# Designing a minibinder for a GMP synthase C-terminal domain

This site asks a binder to handle three kinds of chemistry at once: a strand edge whose backbone needs hydrogen-bond partners, hydrophobic side chains that need covering, and nearby charges of both signs. The target is a GMP synthase C-terminal domain-containing protein from the DPANN group, and the binder has 89 residues. All structures and binding effects here are computed, not measured.

Target sequence: MNERENHKKEELQKLAQEAYKILKEELERGDVDVTLAEARAIDARTVGVQGDERTYGYPIEITLYKDDKFIWSGRDELIERLSTRITNEVRGVNRVVYVIGFRK

Starting binder: GKKEIKKLLRALANAKEPEKVLAEIVNELFEDFTDEEANEVFEKVFEILEKNGIEYDKLAVPFMEEYGEEYEYEYDGLVIPIPLKKKKR

Co-folded model of the target and the binder:
Amino acid sequence: MNERENHKKEELQKLAQEAYKILKEELERGDVDVTLAEARAIDARTVGVQGDERTYGYPIEITLYKDDKFIWSGRDELIERLSTRITNEVRGVNRVVYVIGFRK
Amino acid sequence: GKKEIKKLLRALANAKEPEKVLAEIVNELFEDFTDEEANEVFEKVFEILEKNGIEYDKLAVPFMEEYGEEYEYEYDGLVIPIPLKKKKR
């Protein structure tokens, strides 16, 4: 693994940590009942370089569990706030995706 | 409903563009399914994908609709380009 790949991994980890902090704040604010909450930065690229060099960003993957089940219903306000805050406050993140199904 | 989900699961098994059928499945699940019922459907979805040689371990959706965009991902899942919000009538 070369130095550029190591630097990229560290950047992604930093983005995930910043996103996770926001996730925890919003879960506490809303008193959200979950047993697992995770945030990951994804090493992804935008297709079709557009305009200047310049608006590339990484998605954050959010996973929310309650007792081994993904919870996706009834979370509209939380998801809107998470998406808005993370994209606005975490420099380098341009998108948030939410896990809705998982292979065991 | 459940009848429509069964039709969509059969369509998924033979789909040339599985992400489009998956989007319809997810949209249907947003209507009147509980989280428990939806998780059961996704177990069947992953069985079908595996039988057809499709190697995703997870399904994810963006918060906003992203039709018409193409992404290159080094990601162990599939992003389905549909809105995450519950469908309202």

## 1. Binder positions 39 and 75

Changing asparagine 39 to glutamine and tyrosine 75 to valine is predicted to weaken binding. Originally, Asn39 hydrogen-bonds to the backbone of target Phe70, while Tyr75 rests against target Ile42 and hydrogen-bonds to target Glu61. The variant cannot be placed reliably, so its new contacts are unknown. The starting design stays.

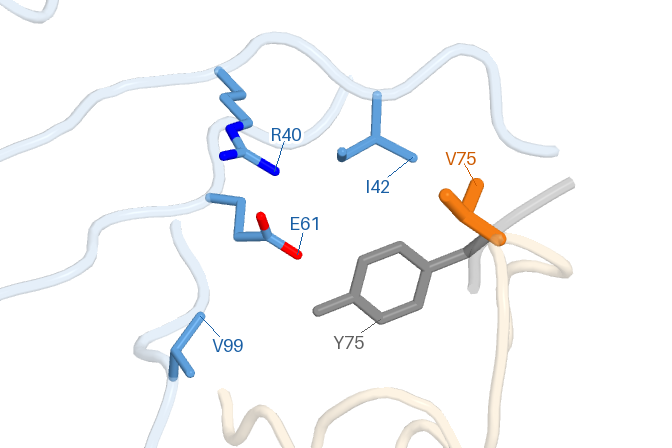
Tyrosine 75 to valine near target Arg40, Ile42 and Glu61, with the old side chain gray, the new one orange and target residues blue. In every panel, a dashed line is a polar contact in that particular model; only those that persist from model to model count as bonds in the text.

## 2. Binder position 62

With proline 62 to glutamate, the modelled interface improves. The proline in the binder's first strand only grazes target Val96 and Val97, whereas glutamate lies against target Arg95 and forms a salt bridge. That charge pairing probably outweighs a few hydrophobic contacts lost elsewhere. This becomes the best design so far.

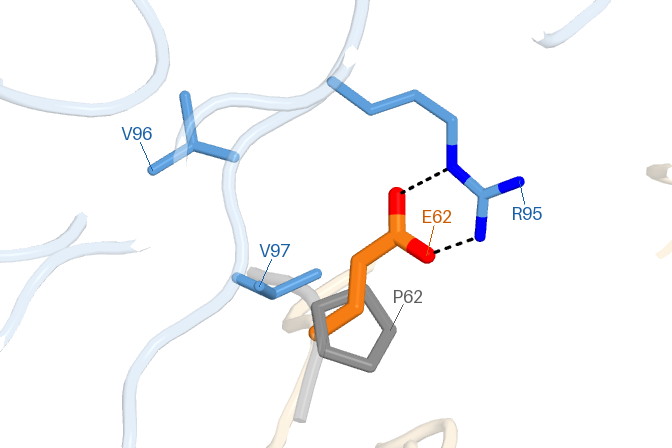
Proline 62 to glutamate beside target Arg95, Val96 and Val97.

## 3. Binder positions 46 and 58

Phenylalanine 46 to leucine with lysine 58 to glutamate is predicted to bind far worse. The helical Phe46 covers target Gly101, Phe102 and Arg103; leucine hardly reaches Phe102. Glu58 gains a salt bridge to target Arg40 but faces target Glu61, the lysine's former partner, and loses target Val99. The binder shifts, and either replacement could be responsible.

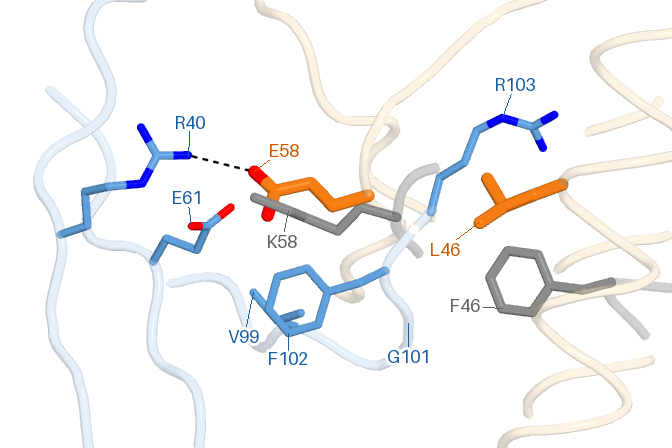
Lysine 58 to glutamate and phenylalanine 46 to leucine, with target Arg40, Glu61 and Phe102.

## 4. Binder positions 33 and 42

The calculation favors phenylalanine 33 to tryptophan together with phenylalanine 42 to methionine. Either ring at loop position 33 merely brushes target Ser73. Met42, in the third helix, keeps target Trp72 and gives up Ile100, which binder Val26 now contacts. Flexible methionine may let the helices settle better, though its share is uncertain. Both replacements are carried forward.

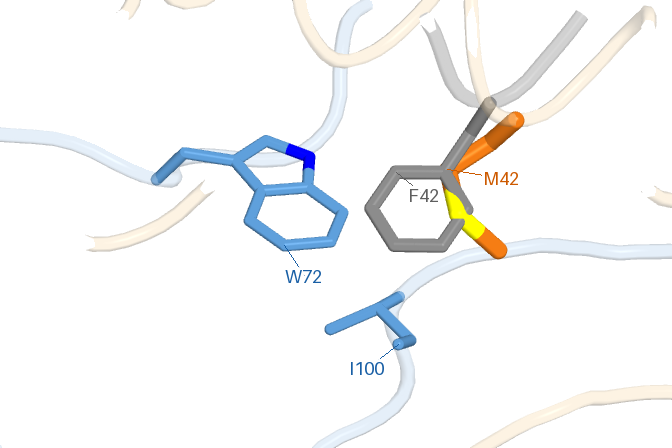
Phenylalanine 42 to methionine beside target Trp72 and Ile100.

## 5. Binder position 60

Alanine 60 to lysine is disfavored by the calculation. This strand alanine sits against target Val97. Lysine adds contact with target Val99 and a salt bridge to target Glu61, but approaches the positive target Arg40, and binder Tyr75 loses its hold on Glu61. The new bridge apparently does not repay those costs.

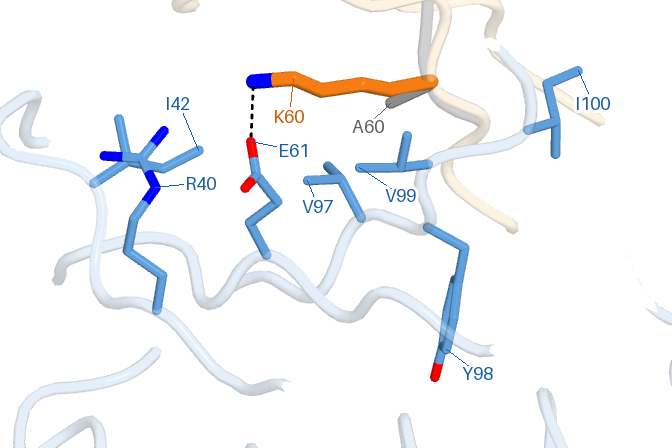
Alanine 60 to lysine among target Arg40, Glu61, Val97 and Val99.

## 6. Binder positions 42 and 44

The modelled interface deteriorates with methionine 42 to phenylalanine and lysine 44 to glutamate. The restored ring touches target Ile100 instead of Trp72, and binder Val26 loses Ile100 again. This fits a preference for methionine, although the charge reversal at position 44, which has no lasting target contact, could also matter.

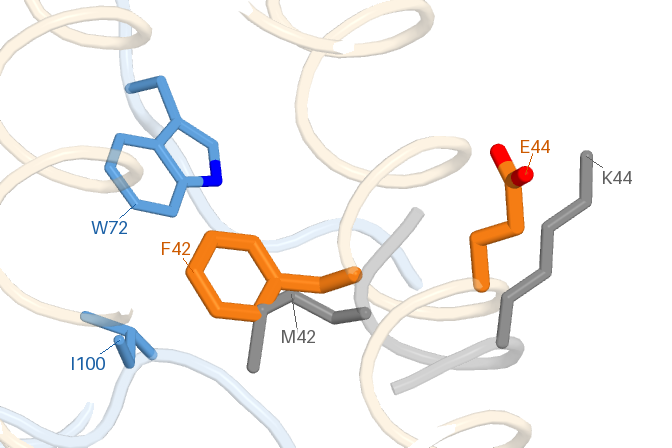
Methionine 42 to phenylalanine and lysine 44 to glutamate, with target Trp72 and Ile100.

## 7. Binder positions 69 and 75

Glutamate 69 to aspartate plus tyrosine 75 to aspartate is predicted to strengthen binding. Neither loop aspartate holds a steady target contact, nor does the outgoing Glu69. Binder Tyr73 takes over from Tyr75, lying against target Ile42 and hydrogen-bonding to target Glu61. The benefit may come from this rearrangement, and both replacements join the best design so far.

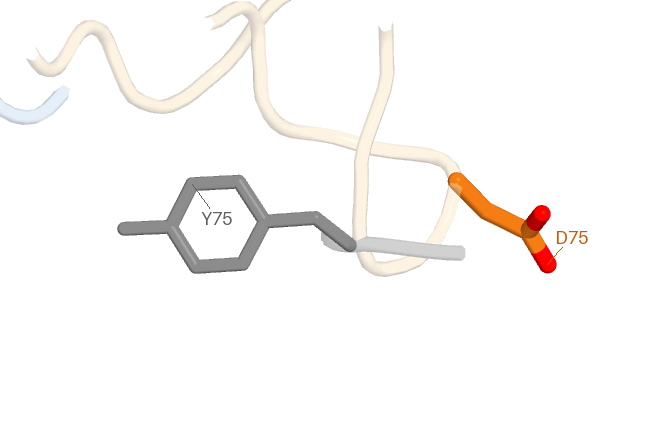
Tyrosine 75 to aspartate, with the old binder overlaid on the new pose and no target residue near enough to draw.

## 8. Binder positions 46 and 64

A variant with phenylalanine 46 to alanine and methionine 64 to alanine is predicted to bind worse. Ala46 leaves target Gly101 and Phe102 and scarcely meets Arg103, which also loses its salt bridge to binder Asp57. Met64 only skims target Arg95 to begin with, so the missing ring seems the likelier cause.

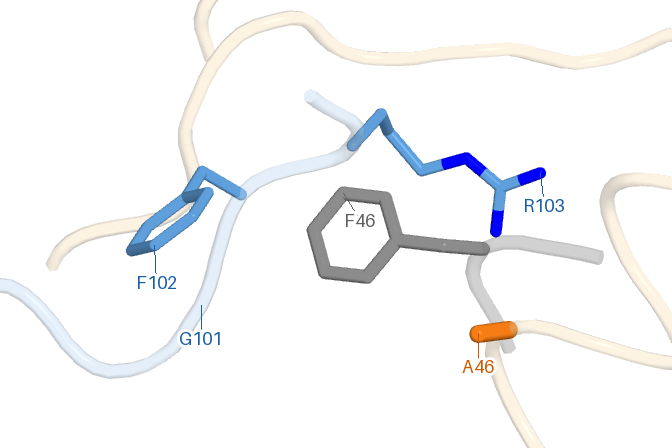
Phenylalanine 46 to alanine opposite target Gly101, Phe102 and Arg103.

## 9. Binder position 26

Valine 26 to isoleucine leaves predicted binding about the same. Both branched side chains reach from the second helix to target Trp72 and Ile100, so the extra carbon seems tolerated without adding much. Valine stays.

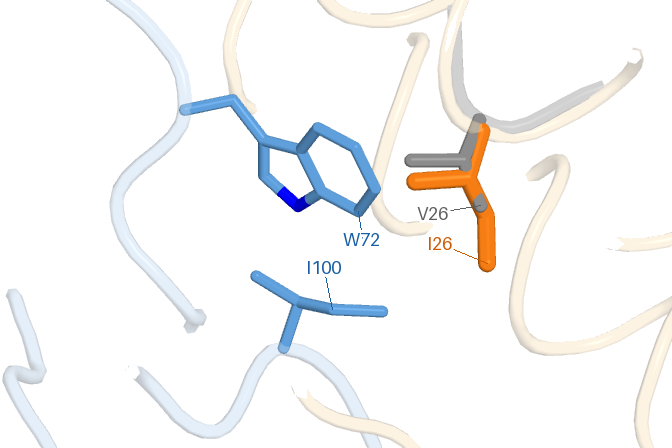
Valine 26 to isoleucine beside target Trp72 and Ile100.

## 10. Binder positions 59 and 62

Combining leucine 59 to histidine with glutamate 62 to arginine is strongly disfavored by the calculation. Leu59 pairs its backbone with target Ile100 and Gly101 and covers the Ile100 side chain; histidine does neither. Arg62 trades the bridge to target Arg95 for one to target Glu61, close to the like-charged Arg40. The binder shifts, plausibly because two anchors go at once.

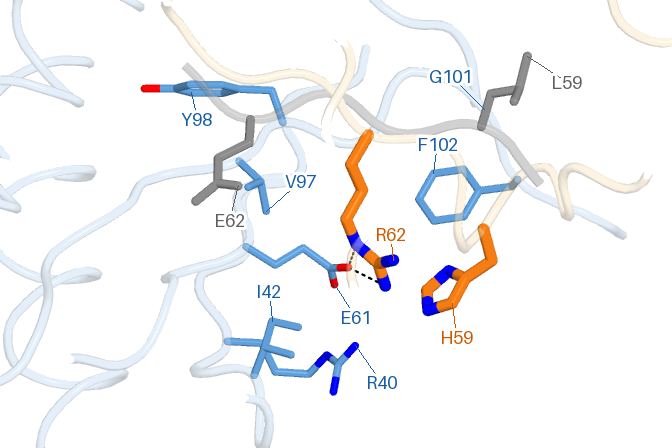
Glutamate 62 to arginine and leucine 59 to histidine near target Arg40, Glu61, Val97 and Gly101, with the old binder overlaid on the new pose.

## 11. Binder positions 26 and 35

With valine 26 to tyrosine and aspartate 35 to valine, the modelled interface deteriorates sharply. Tyr26 still meets target Trp72 and Ile100, though binder Phe30 loses Trp72, perhaps through crowding. Asp35, in the third helix, hydrogen-bonds to the backbone of target Trp72 and Ser73 and to the serine's side chain. Valine has no polar side-chain atoms to do this.

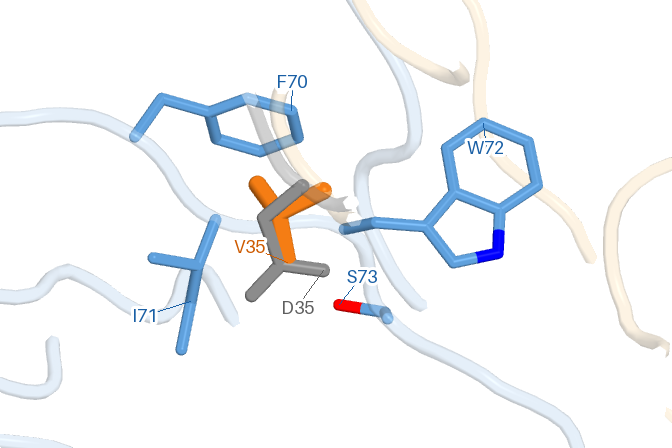
Aspartate 35 to valine beside target Phe70, Ile71, Trp72 and Ser73.

## 12. Binder position 46

On its own, phenylalanine 46 to leucine is predicted to weaken binding. Leucine makes only glancing contact with target Gly101 and Phe102, and none with Arg103. Together with variants 3 and 8, this suggests that the spot needs the reach and flat face of a ring.

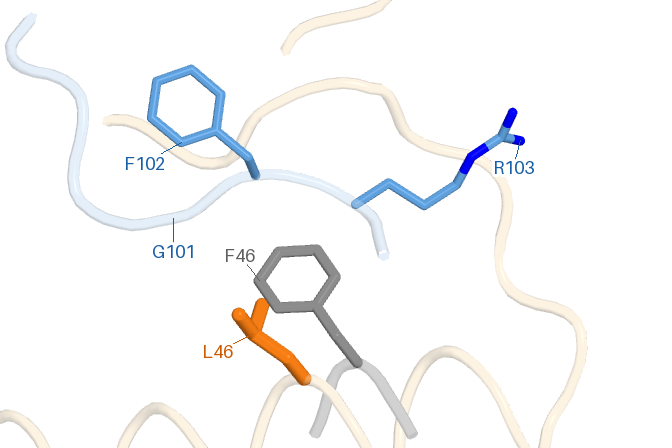
Phenylalanine 46 to leucine opposite target Gly101, Phe102 and Arg103.

## 13. Binder positions 35 and 61

The calculation disfavors aspartate 35 to tryptophan paired with valine 61 to isoleucine. Ile61 preserves the valine's backbone pairing with target Tyr98 and its contacts with Tyr98 and Ile100. Trp35 leans on target Lys66 and Ile71 but loses the aspartate's hydrogen bonds, the more probable cost.

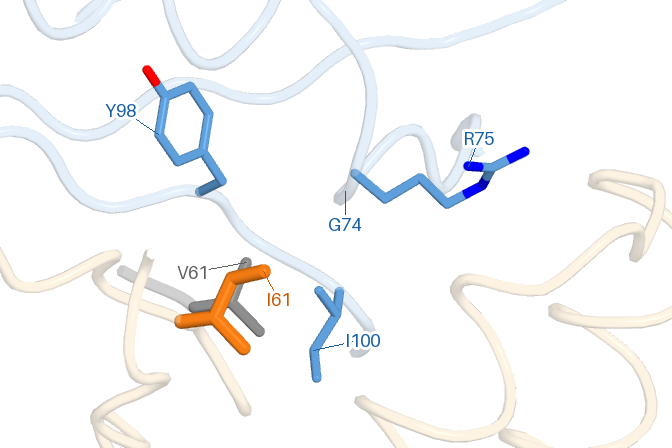
Valine 61 to isoleucine beside target Tyr98 and Ile100.

## 14. Binder positions 57 and 73

Predicted binding is much weaker after aspartate 57 to serine and tyrosine 73 to serine. In its loop, Ser57 keeps the backbone hydrogen bond to target Arg103 but loses the salt bridge. On the second strand, binder Ser73 hardly reaches target Ile42 and drops the hydrogen bond to target Glu61. Both losses may contribute.

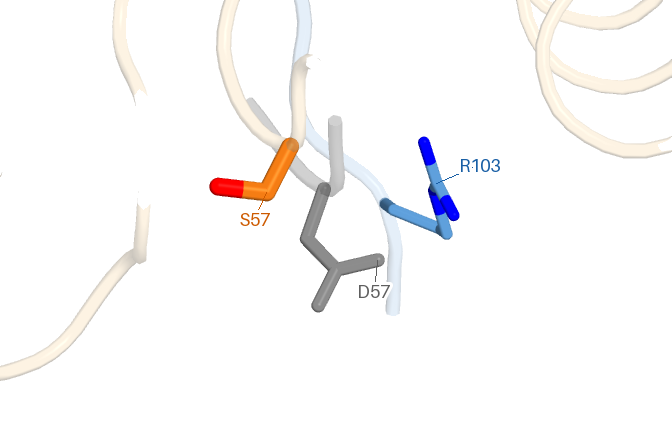
Aspartate 57 to serine next to target Arg103.

## 15. Binder positions 59 and 64

Leucine 59 to alanine with methionine 64 to phenylalanine is predicted to bind far worse. Ala59 retains backbone pairing with target Ile100 and Gly101 but no longer covers the isoleucine, while Phe64 finds no stable partner. The binder shifts and its Asp57 salt bridge opens, suggesting that backbone pairing needs hydrophobic support here.

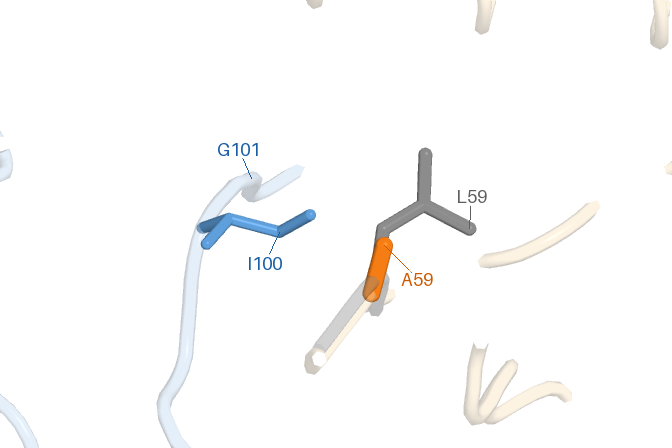
Leucine 59 to alanine beside target Ile100 and Gly101.

## 16. Binder positions 36 and 73

Glutamate 36 to aspartate and tyrosine 73 to methionine together are predicted to weaken binding. Asp36 turns a simple contact with target Lys69 into a salt bridge. Met73 keeps target Ile42 but lacks the hydroxyl that bonds to target Glu61, a loss that may outweigh the new bridge.

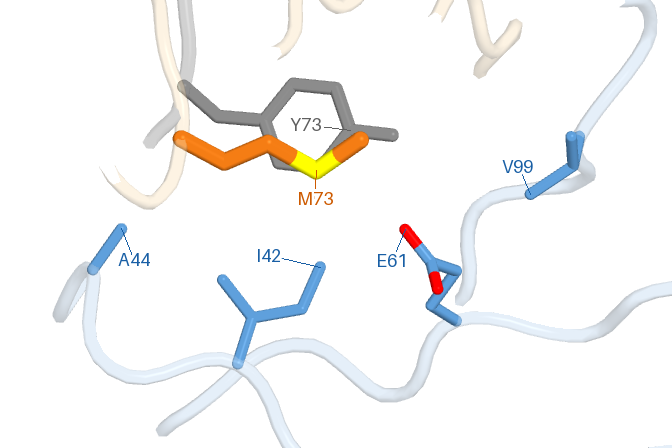
Tyrosine 73 to methionine near target Ile42, Ala44, Glu61 and Val99.

## 17. Binder position 29

The modelled interface deteriorates with leucine 29 to tryptophan. Leucine in the second helix rests on target Trp72, whereas tryptophan makes no lasting contact. Binder Met42 also loses Trp72, and Asp35 loses a hydrogen bond to target Ser73, so the bulky ring probably disturbs the surrounding fit.

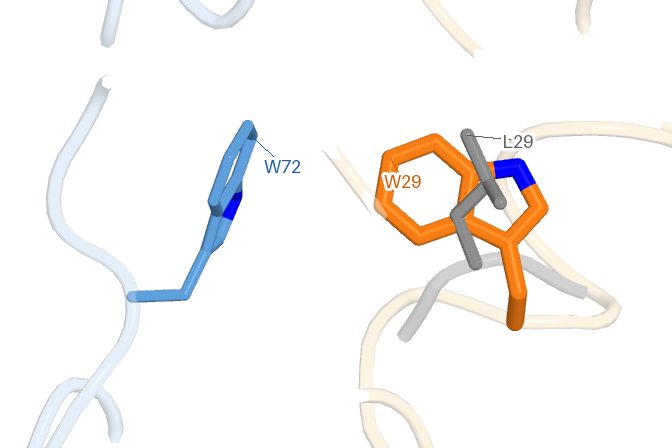
Leucine 29 to tryptophan beside target Trp72.

## 18. Binder positions 29 and 62

Leucine 29 to phenylalanine alongside glutamate 62 to alanine is disfavored by the calculation. Phe29 maintains contact with target Trp72, but Ala62 loses the salt bridge to target Arg95 and only grazes Val97. Given variant 2, the missing charge is the likelier explanation.

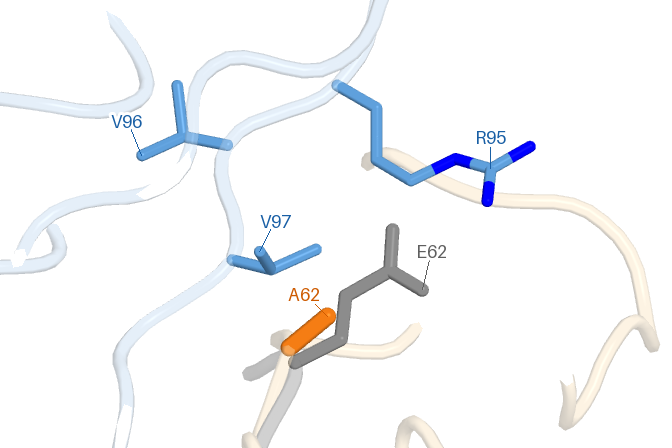
Glutamate 62 to alanine near target Arg95, Val96 and Val97.

## What the predictions favor

The best design overall is variant 7, predicted to bind far better than the start, with a confidently modelled interface. It carries Trp33, Met42, Glu62, Asp69 and Asp75.

Final binder: GKKEIKKLLRALANAKEPEKVLAEIVNELFEDWTDEEANEVMEKVFEILEKNGIEYDKLAVEFMEEYGDEYEYEDDGLVIPIPLKKKKR

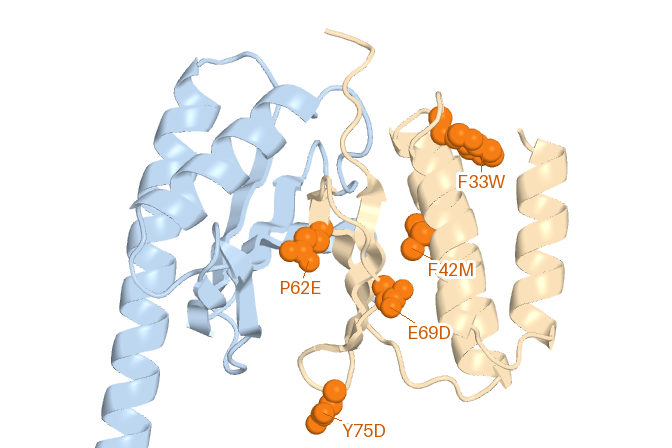
The final complex, with the target pale blue, the binder pale orange and side chains that differ from the start as orange spheres.

The predictions favor a binder strand that pairs with target Tyr98, Ile100 and Gly101 through positions 59 and 61, with leucine at 59 covering Ile100 and a small residue at 60. Acids flank it: binder Glu62 for target Arg95 and, less directly tested, Asp57 for Arg103.

Around target Trp72, they favor moderately sized hydrophobic side chains at binder positions 26, 29 and 42, with Asp35 hydrogen-bonding to the target loop. Binder position 46 appears to need an aromatic ring against target Phe102 and its neighbors, while a binder tyrosine at 73 serves both target Ile42 and Glu61.

Avoid tryptophan at binder position 29 and smaller side chains at 46 or 59. Be wary of adding charges near target Arg40 and Glu61, where attracting one tends to mean approaching the other with a like charge. Many of these preferences come from paired replacements and remain inferences; those for Glu62, Phe46, Ala60 and Leu29 have support from single replacements.